# An antibody Fv against the helical face of a Marivirga RelE/ParE toxin

This site posed a problem of mixed chemistry: a binder had to cover exposed hydrophobic side chains on a largely helical surface while accommodating the acids, amides and lysines among them. The target was a type II toxin-antitoxin system RelE/ParE family toxin from Marivirga. All structures and outcomes here were computed rather than measured, with each mutation's effect inferred from a model's assessment of the predicted interface.

Target sequence: MEVVITEPAEKSLKNIYCRFEADIAIKFTNKILDRADTLQTFSNRGRLVDELQSLQQEHRYIIERNYKIIAKQKNAKVYVTDVFDMNNDPGKIKINHQS

Starting Fv: VH: QVQLVQSGAEVKKPGSSVKVSCKASGGTFRYYFISWVRQAPGQGLEWMGWIILFLGLTNYAQKFQGRVIITADESSNTAYMELNSLKSEDTAVYYCAKDLPPYVGGHPRFNINGLDIWGQGTMVTVSS VL: DIVLTQTPLSLPVSLGDQASISCRSSQSLLDSDGFNQLHWYLQKPGQSPKLLIYKVSNRLSGVPDRFSGSGSGTDFTLKISRVEAEDLGVYFCSQTLSASSITFGAGTKLELK

A model of the two together, with the target as the first chain:
């Protein structure tokens, strides 16, 4: 199943780079993308995201270090909708999915 | 299939600036890792800096820090390198080149590998 | 900055000869993922450089089998098993160990005797 990185998830990845020097930022993004790519084979992996249950789209998350990789399935693809820093307020997950 | 086409040759005076363009065709431009490399006449290759559009990151070689600005415009699939306060020593051919991204799952990894696609070069001559 | 020293600077050959070009790094090019970040380019007269081999030994698609790369740590070699006329030009090694410092060797000119 194809894994698609959405524009909101891209923005979250870009924000990570504001915090780190280039070599570290590149390695973190590659690790996050490697982790997300496991959803090609295990597309229903992860726990349901409690903050997004009202959308009824069955968003699930998997973890890489201190980040939640939030994804949903649609039309035989897996869409990564956010890369969320678990040190932030969980309420921001819902805000990040308002579009 | 990926091609990089650069702007034409320029003749500049000392103290002025030059901005070289690099228009990409083929592939997905926002995933490009683009470096700028120059070559003075009869000399070797010198890396100036790079841009990763997907990450919104730039990085510059220490020698050019403060004089070089690398940017990109996704709407026109064009990267730019601007070099300020030109000296005669800046007379060189300026290349843009794309890094070789390993793809996994339909999106690239941003490793620094080799520069697999090069523009044709832009000659910049700085003379009084 | 990591200094790359190429030897020889000029390599005169006859067509059909084997050629060997050395690149020595001022420090190890082995990264934390276990890859040596050393690459080889050819620049033919009047042309842009072209990538031949990345990460020591990986030939780019379309590069003939007569090109091979080897080495690790600080010492690397490019070999051409049977030189053809299209192989003439200047060969550069390059390192990308750190995203903040990319350097090239001075080049080795492969030319006819």
């Amino acid at each position: 199943m194809e894994v698609v990185i959405t524009e909101p998830a891209e923005k979250s990845l870009k924000n990570i780079y504001c915090r780190f020097e280039a070599d570290i930022a590149i390695k973190f993004t590659n690790k996050i993308l490697d982790r997300a790519d496991t959803l090609q084979t295990f597309s229903n992996r992860g726990r349901l995201v409690d903050e997004l249950q009202s959308l009824q789209q069955e968003h699930r998350y998997i973890i890489e270090r201190n980040y939640k990789i939030i994804a949903k399935q649609k039309n035989a693809k897996v869409y990564v909708t956010d890369v969320f820093d678990m040190n932030n307020d969980p309420g921001k997950i819902k805000i990040n999915h308002q579009s | 299939q990926v091609q990089l086409v650069q702007s034409g040759a320029e003749v500049k005076k000392p103290g002025s600036s030059v901005k070289v363009s690099c228009k990409a065709s083929g592939g997905t431009f926002r995933y490009y890792f683009i470096s700028w490399v120059r070559q003075a006449p009869g000399q070797g290759l010198e890396w100036m800096g790079w841009i990763i559009l997907f990450l919104g990151l730039t990085n510059y070689a220490q020698k050019f820090q403060g004089r070089v600005i690398i940017t990109a415009d996704e709407s026109s699939n064009t990267a730019y390198m601007e070099l300020n306060s030109l000296k005669s020593e800046d007379t060189a051919v300026y290349y843009c080149a794309k890094d070789l991204p390993p793809y996994v799952g339909g999106h690239p990894r941003f490793n620094i590998n080799g520069l697999d696609i090069w523009g044709q070069g832009t000659m910049v001559t700085v003379s009084s | 900055d990591i200094v790359l020293t190429q030897t020889p600077l000029s390599l005169p050959v006859s067509l059909g000869d084997q050629a060997s070009i050395s690149c020595r790094s001022s420090q190890s090019l082995l990264d934390s993922d276990g890859f040596n970040q050393l690459h080889w380019y050819l620049q033919k007269p009047g042309q842009s450089p072209k990538l031949l081999i990345y990460k020591v030994s990986n030939r780019l698609s379309g590069v003939p089998d007569r090109f091979s790369g080897s080495g690790s740590g600080t010492d690397f070699t490019l070999k051409i098993s049977r030189v053809e006329a299209e192989d003439l030009g200047v060969y550069f090694c390059s390192q990308t160990l750190s995203a903040s410092s990319i350097t090239f060797g001075a080049g080795t000119k492969l030319e006819l005797k």

Numbering runs sequentially along each chain, not by an antibody convention. In the starting model, heavy-chain CDR-H2 covered target Leu13, Tyr17, Ala22 and Ile26, while CDR-H3 lay along the target from Thr29 to Asp37. The light chain hydrogen-bonded to target Asp23 and Lys27. Each round was compared with the parent sequence, meaning the best design up to that point.

## CDR-H3 and CDR-L1

Round 1 made heavy-chain p.Val104Ile, and predicted binding was essentially unchanged. This CDR-H3 valine only grazed target Asp37, as did isoleucine. An extra methylene presumably had little to offer a carboxylate, and valine stayed.

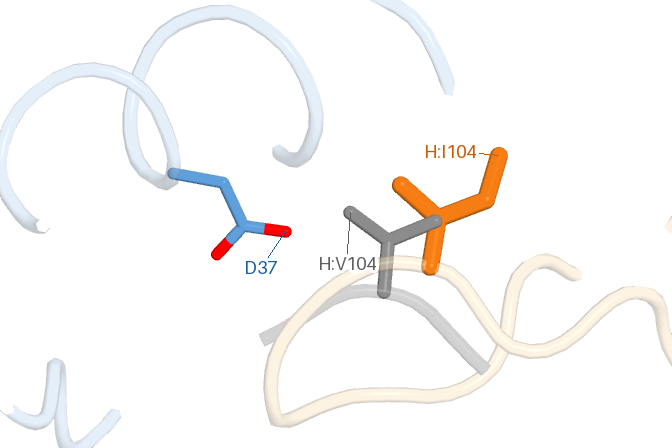
Heavy-chain p.Val104Ile beside target Asp37, with the old side chain in gray, the new one in orange and the target in blue. Dashes in these pictures mark polar contacts in a single prediction; a bond that most other predictions lack is treated as absent in the text.

In round 2, light-chain p.Ser32Asp gave stronger predicted binding than the parent sequence. The CDR-L1 serine had hydrogen-bonded to target Lys27, whereas aspartate made only slight contact with it, and heavy-chain Leu55 lost its contact with target Tyr17. These contacts did not explain the gain, although a negative charge near lysine was plausibly favorable. The mutation was carried forward.

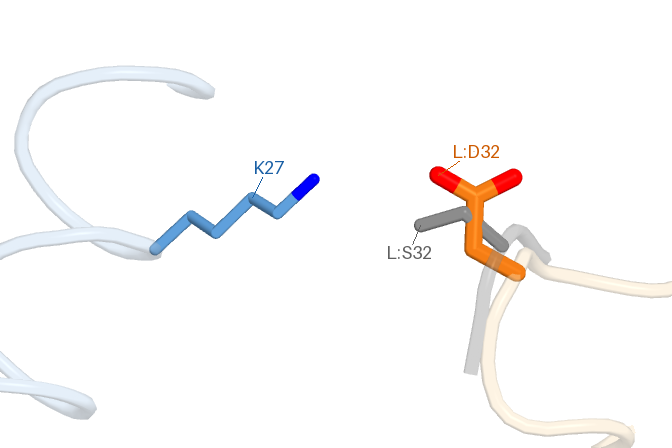
Light-chain p.Ser32Asp beside target Lys27.

In round 3, with light-chain p.Gln37Tyr, the modelled interaction suffered. Neither side chain at this CDR-L1 position held a steady target contact, so the effect was probably indirect. Heavy-chain Leu55 shifted from target Thr29 to Tyr17, and heavy-chain Arg30 approached the like charge of target Lys14. A new salt bridge from light-chain Asp31 to target Lys27 apparently did not compensate. Glutamine was kept.

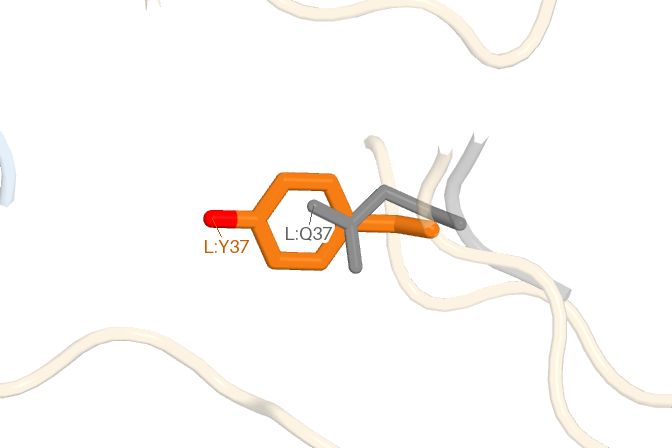
Light-chain p.Gln37Tyr, with no target residue near enough to draw.

Round 4 repeated heavy-chain p.Val104Ile on the new parent sequence, and the model suggested no real effect on binding. Isoleucine now brushed target Asp34 as well as Asp37, but formed no substantial contact with either and was not adopted.

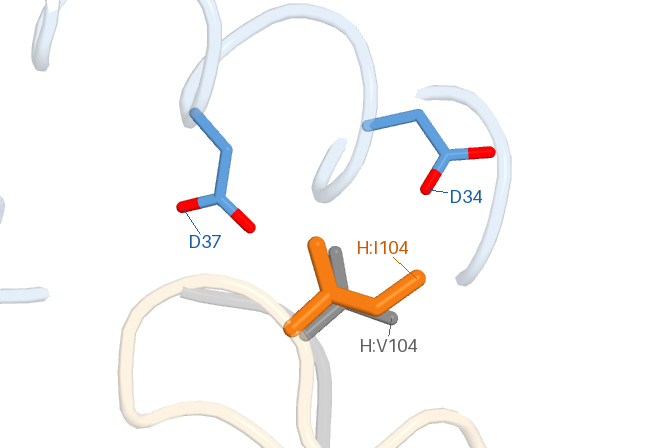
Heavy-chain p.Val104Ile beside target Asp34 and Asp37.

Round 5 introduced heavy-chain p.Gly105Pro, which impaired predicted binding. The glycine backbone had hydrogen-bonded to target Gln40, while proline made only glancing contact. Proline lacks an amide hydrogen and restricts backbone geometry, either of which could have disturbed CDR-H3. Glycine remained.

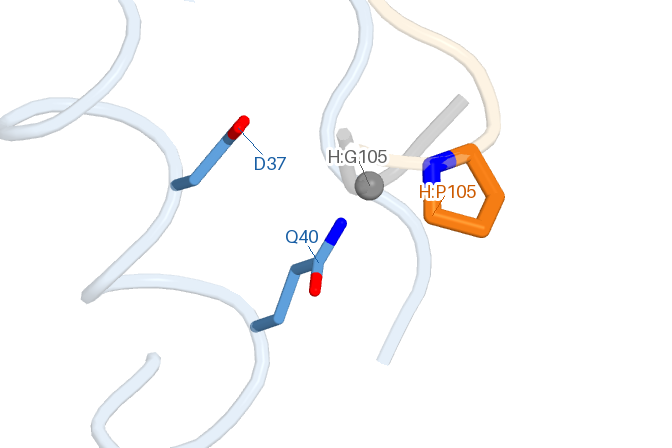
Heavy-chain p.Gly105Pro near target Asp37 and Gln40.

## CDR-H2 and the neighboring CDR-H3

In round 6, heavy-chain p.Gly56Lys had lower predicted binding strength than the parent sequence. Both residues at this CDR-H2 position merely skirted target Lys14, but adjacent heavy-chain Leu55 left target Thr29 for Lys14 and Tyr17. Replacing glycine may have reshaped the loop, with charge repulsion a possible extra cost. The mutation was dropped.

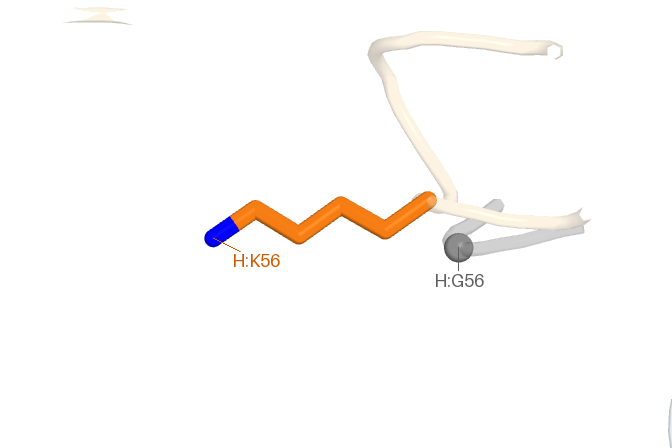
Heavy-chain p.Gly56Lys, with the old binder laid onto the new pose and no target residue close enough to show.

Round 7 tested heavy-chain p.Val104Ala, and the computed interaction weakened. Alanine lost valine's marginal contact with target Asp37, and the bond from heavy-chain Gly105 to target Gln40 disappeared, although light-chain Asp33 gained a salt bridge to target Lys31. Since isoleucine had been tolerated, some bulk here may have supported the loop. Valine was retained.

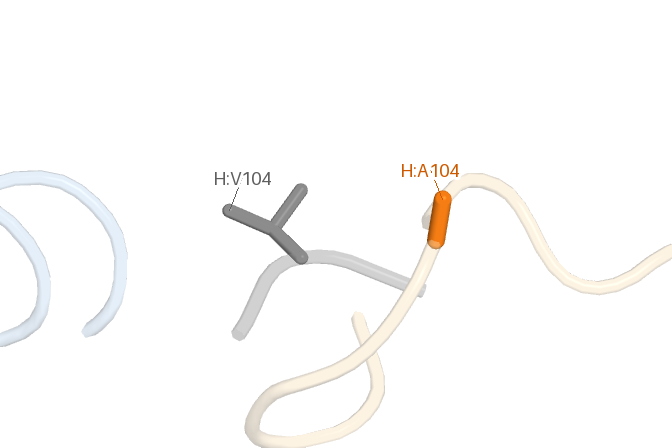
Heavy-chain p.Val104Ala, with the old binder superposed on the new pose and no target residue within drawing range.

According to the model, heavy-chain p.Asn59Gly in round 8 likely left binding as it was. A faint CDR-H2 contact with target Ala22 vanished, as did the bond between heavy-chain Gly105 and target Gln40. Neither therefore seemed essential, which argued against blaming that bond alone in rounds 5 and 7. The parent sequence stood.

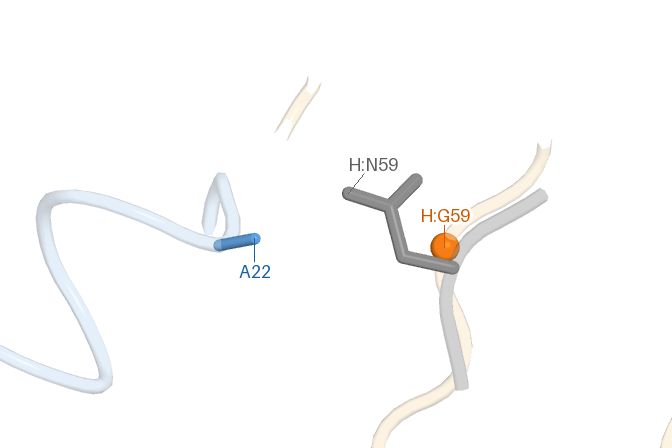
Heavy-chain p.Asn59Gly beside target Ala22.

Round 9 made heavy-chain p.Ile52Leu, and predicted binding was greatly improved. Isoleucine had rested against target Ile26, yet leucine had no steady target contact. The gains lay elsewhere: heavy-chain Leu55 settled against target Leu13 and Ala25, and heavy-chain His107 hydrogen-bonded to target Glu10. Heavy-chain Gly105 lost its bond to target Gln40, and heavy-chain Arg109 its close packing with target Asp34. Moving the side-chain branch away from the backbone may have let CDR-H2 seat better on the hydrophobic patch. This variant became the parent sequence.

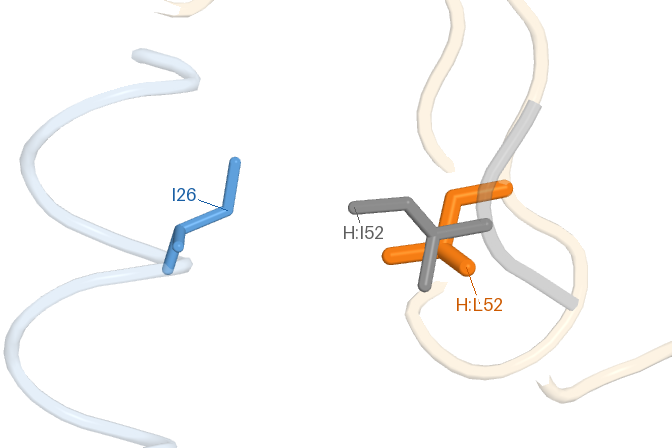
Heavy-chain p.Ile52Leu near target Ile26.

In round 10, heavy-chain p.Phe110Tyr was predicted to bind less strongly than the parent sequence. Both CDR-H3 residues lay against target Thr29 and Leu33, with a backbone hydrogen bond to target Asn30. However, heavy-chain His107 lost its bond to target Glu10. The added hydroxyl may have nudged the loop or been costly to bury, and phenylalanine stayed.

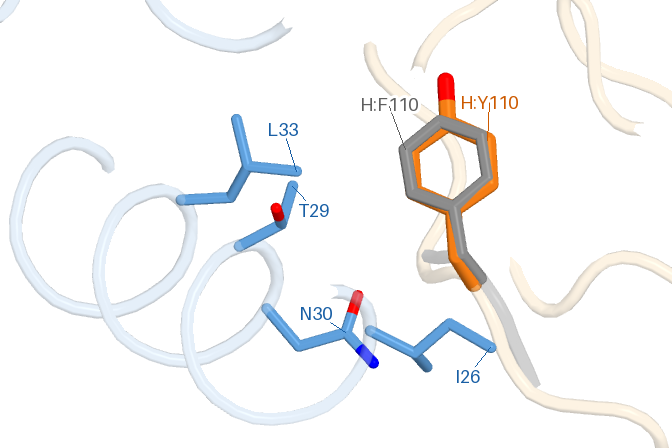
Heavy-chain p.Phe110Tyr among target Ile26, Thr29, Asn30 and Leu33.

In round 11, with heavy-chain p.Leu55Arg, the predicted interaction suffered severely. Leucine had nestled among target Leu13, Ala25 and Thr29. The arginine variant could not be placed reliably, so its contacts were unknown. A long, charged side chain was probably a poor match for this largely nonpolar patch, and leucine was kept.

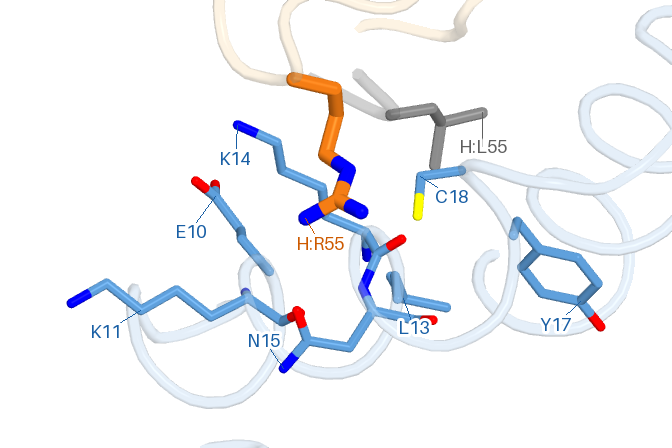
Heavy-chain p.Leu55Arg laid onto the earlier design's pose, near target Glu10, Leu13, Lys14, Tyr17 and Cys18.

## Around the charged margins

In round 12, light-chain p.Ser98Arg likely had no effect on binding, by the model's account. The CDR-L3 serine had hydrogen-bonded to target Asp23, whereas arginine leaned against it without forming a salt bridge. One modest contact apparently replaced another, and serine remained.

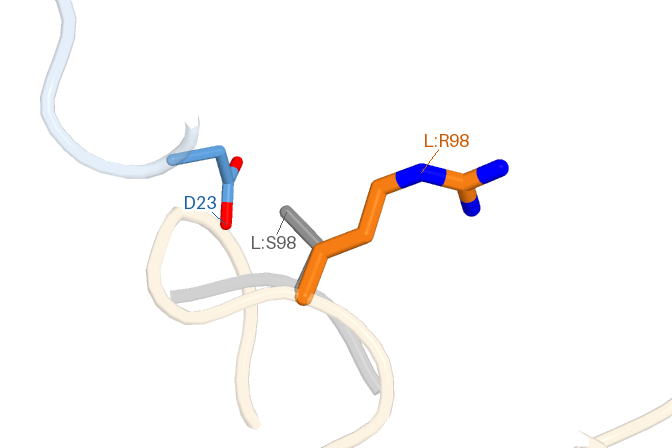
Light-chain p.Ser98Arg beside target Asp23.

Round 13 tried heavy-chain p.Arg30Lys, leaving predicted binding about the same. The CDR-H1 arginine had formed salt bridges with target Glu7 and Glu10, while lysine paired only with Glu10. The Glu7 bridge thus appeared dispensable, but the mutation offered no advantage and was not kept.

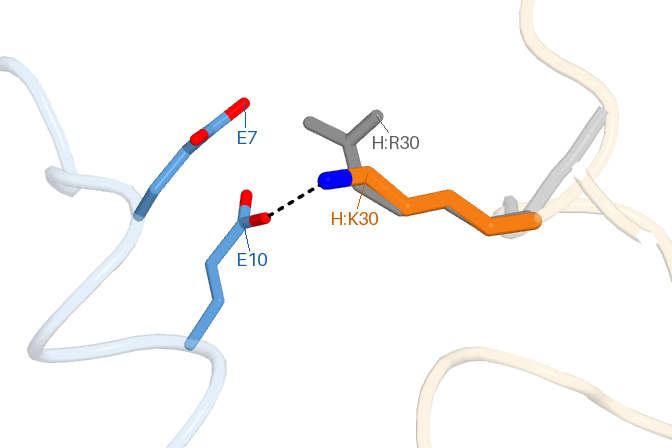
Heavy-chain p.Arg30Lys beside target Glu7 and Glu10.

In round 14, heavy-chain p.Val104Lys was level with the parent sequence in predicted binding strength. Lysine replaced valine's light touch on target Asp37 with a salt bridge to target Asp34. Surface ion pairs often barely repay the cost of displacing water, which may have applied here. Valine stayed.

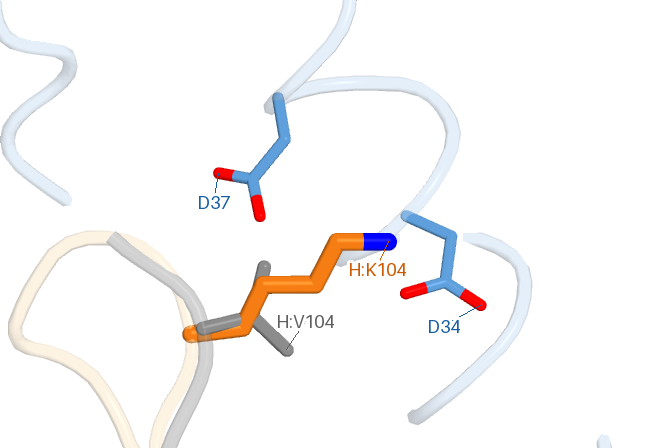
Heavy-chain p.Val104Lys beside target Asp34 and Asp37.

Round 15 made heavy-chain p.Gly56Met, and the modelled interaction suffered. Glycine had grazed target Lys14 and Cys18, while methionine pressed against Lys14. Heavy-chain His107 switched its hydrogen bond from target Glu10 to Asp37, and heavy-chain Arg109 regained packing with target Asp34, partly reversing the changes of round 9. With lysine also disfavored here, the loop seemed to need glycine's small size or backbone freedom, and glycine was retained.

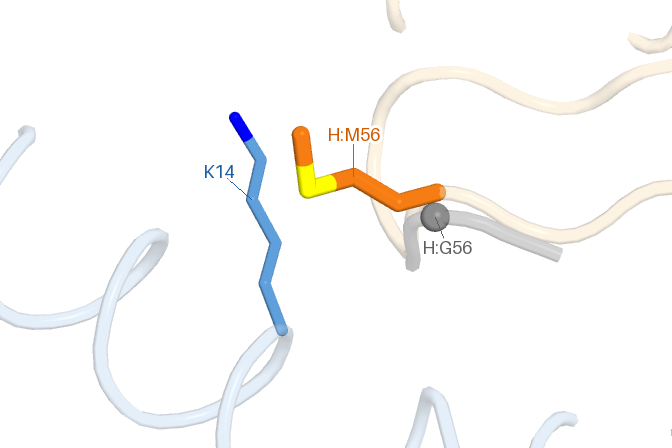
Heavy-chain p.Gly56Met beside target Lys14.

## The interface as a whole

The best design came from round 9 and combined light-chain p.Ser32Asp with heavy-chain p.Ile52Leu. It was predicted to bind far better than the starting Fv, and its interface was modelled with confidence.

Final Fv: VH: QVQLVQSGAEVKKPGSSVKVSCKASGGTFRYYFISWVRQAPGQGLEWMGWILLFLGLTNYAQKFQGRVIITADESSNTAYMELNSLKSEDTAVYYCAKDLPPYVGGHPRFNINGLDIWGQGTMVTVSS VL: DIVLTQTPLSLPVSLGDQASISCRSSQSLLDDDGFNQLHWYLQKPGQSPKLLIYKVSNRLSGVPDRFSGSGSGTDFTLKISRVEAEDLGVYFCSQTLSASSITFGAGTKLELK

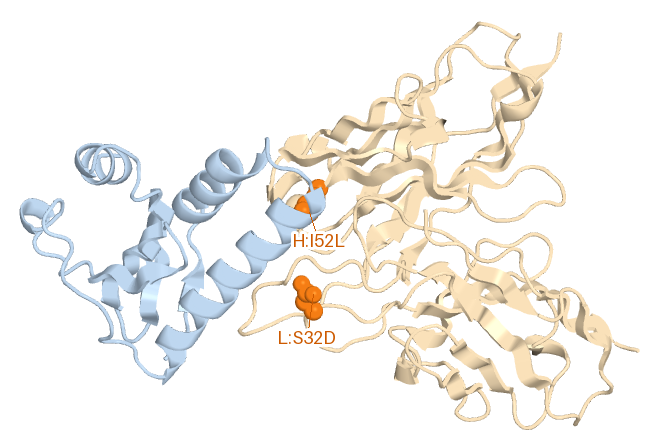
The final complex, with the target in pale blue, the binder in pale orange and the side chains that differ from the start as orange spheres.

The predictions favored a nonpolar center. Heavy-chain Leu55 covered target Leu13, Ala25 and Thr29, and heavy-chain Phe110 met target Thr29 and Leu33. Leucine was strongly preferred to isoleucine at heavy-chain position 52, apparently for its effect on neighboring residues. Heavy-chain Phe33 and Trp50 covered target Ile26, and heavy-chain Phe54 met target Leu13, although these aromatics were never varied.

Around that center, the models favored complementary polar groups. Light-chain Asp32 formed a salt bridge with target Lys27 in the final model, and CDR-L3 hydrogen-bonded to target Asp23. Target Glu10 accepted either basic residue at heavy-chain position 30, plus hydrogen bonds from heavy-chain Tyr31 and His107. Heavy-chain Arg109, also untested, paired with target Asp34 and Asp37.

The predictions argued against arginine at heavy-chain position 55, tyrosine at 110, alanine at 104 and the tested replacements for the glycines at 56 and 105, as well as tyrosine at light-chain position 37. They gave no reward for extra positive charge at the margins, and appeared to favor loops that seated the hydrophobic residues well.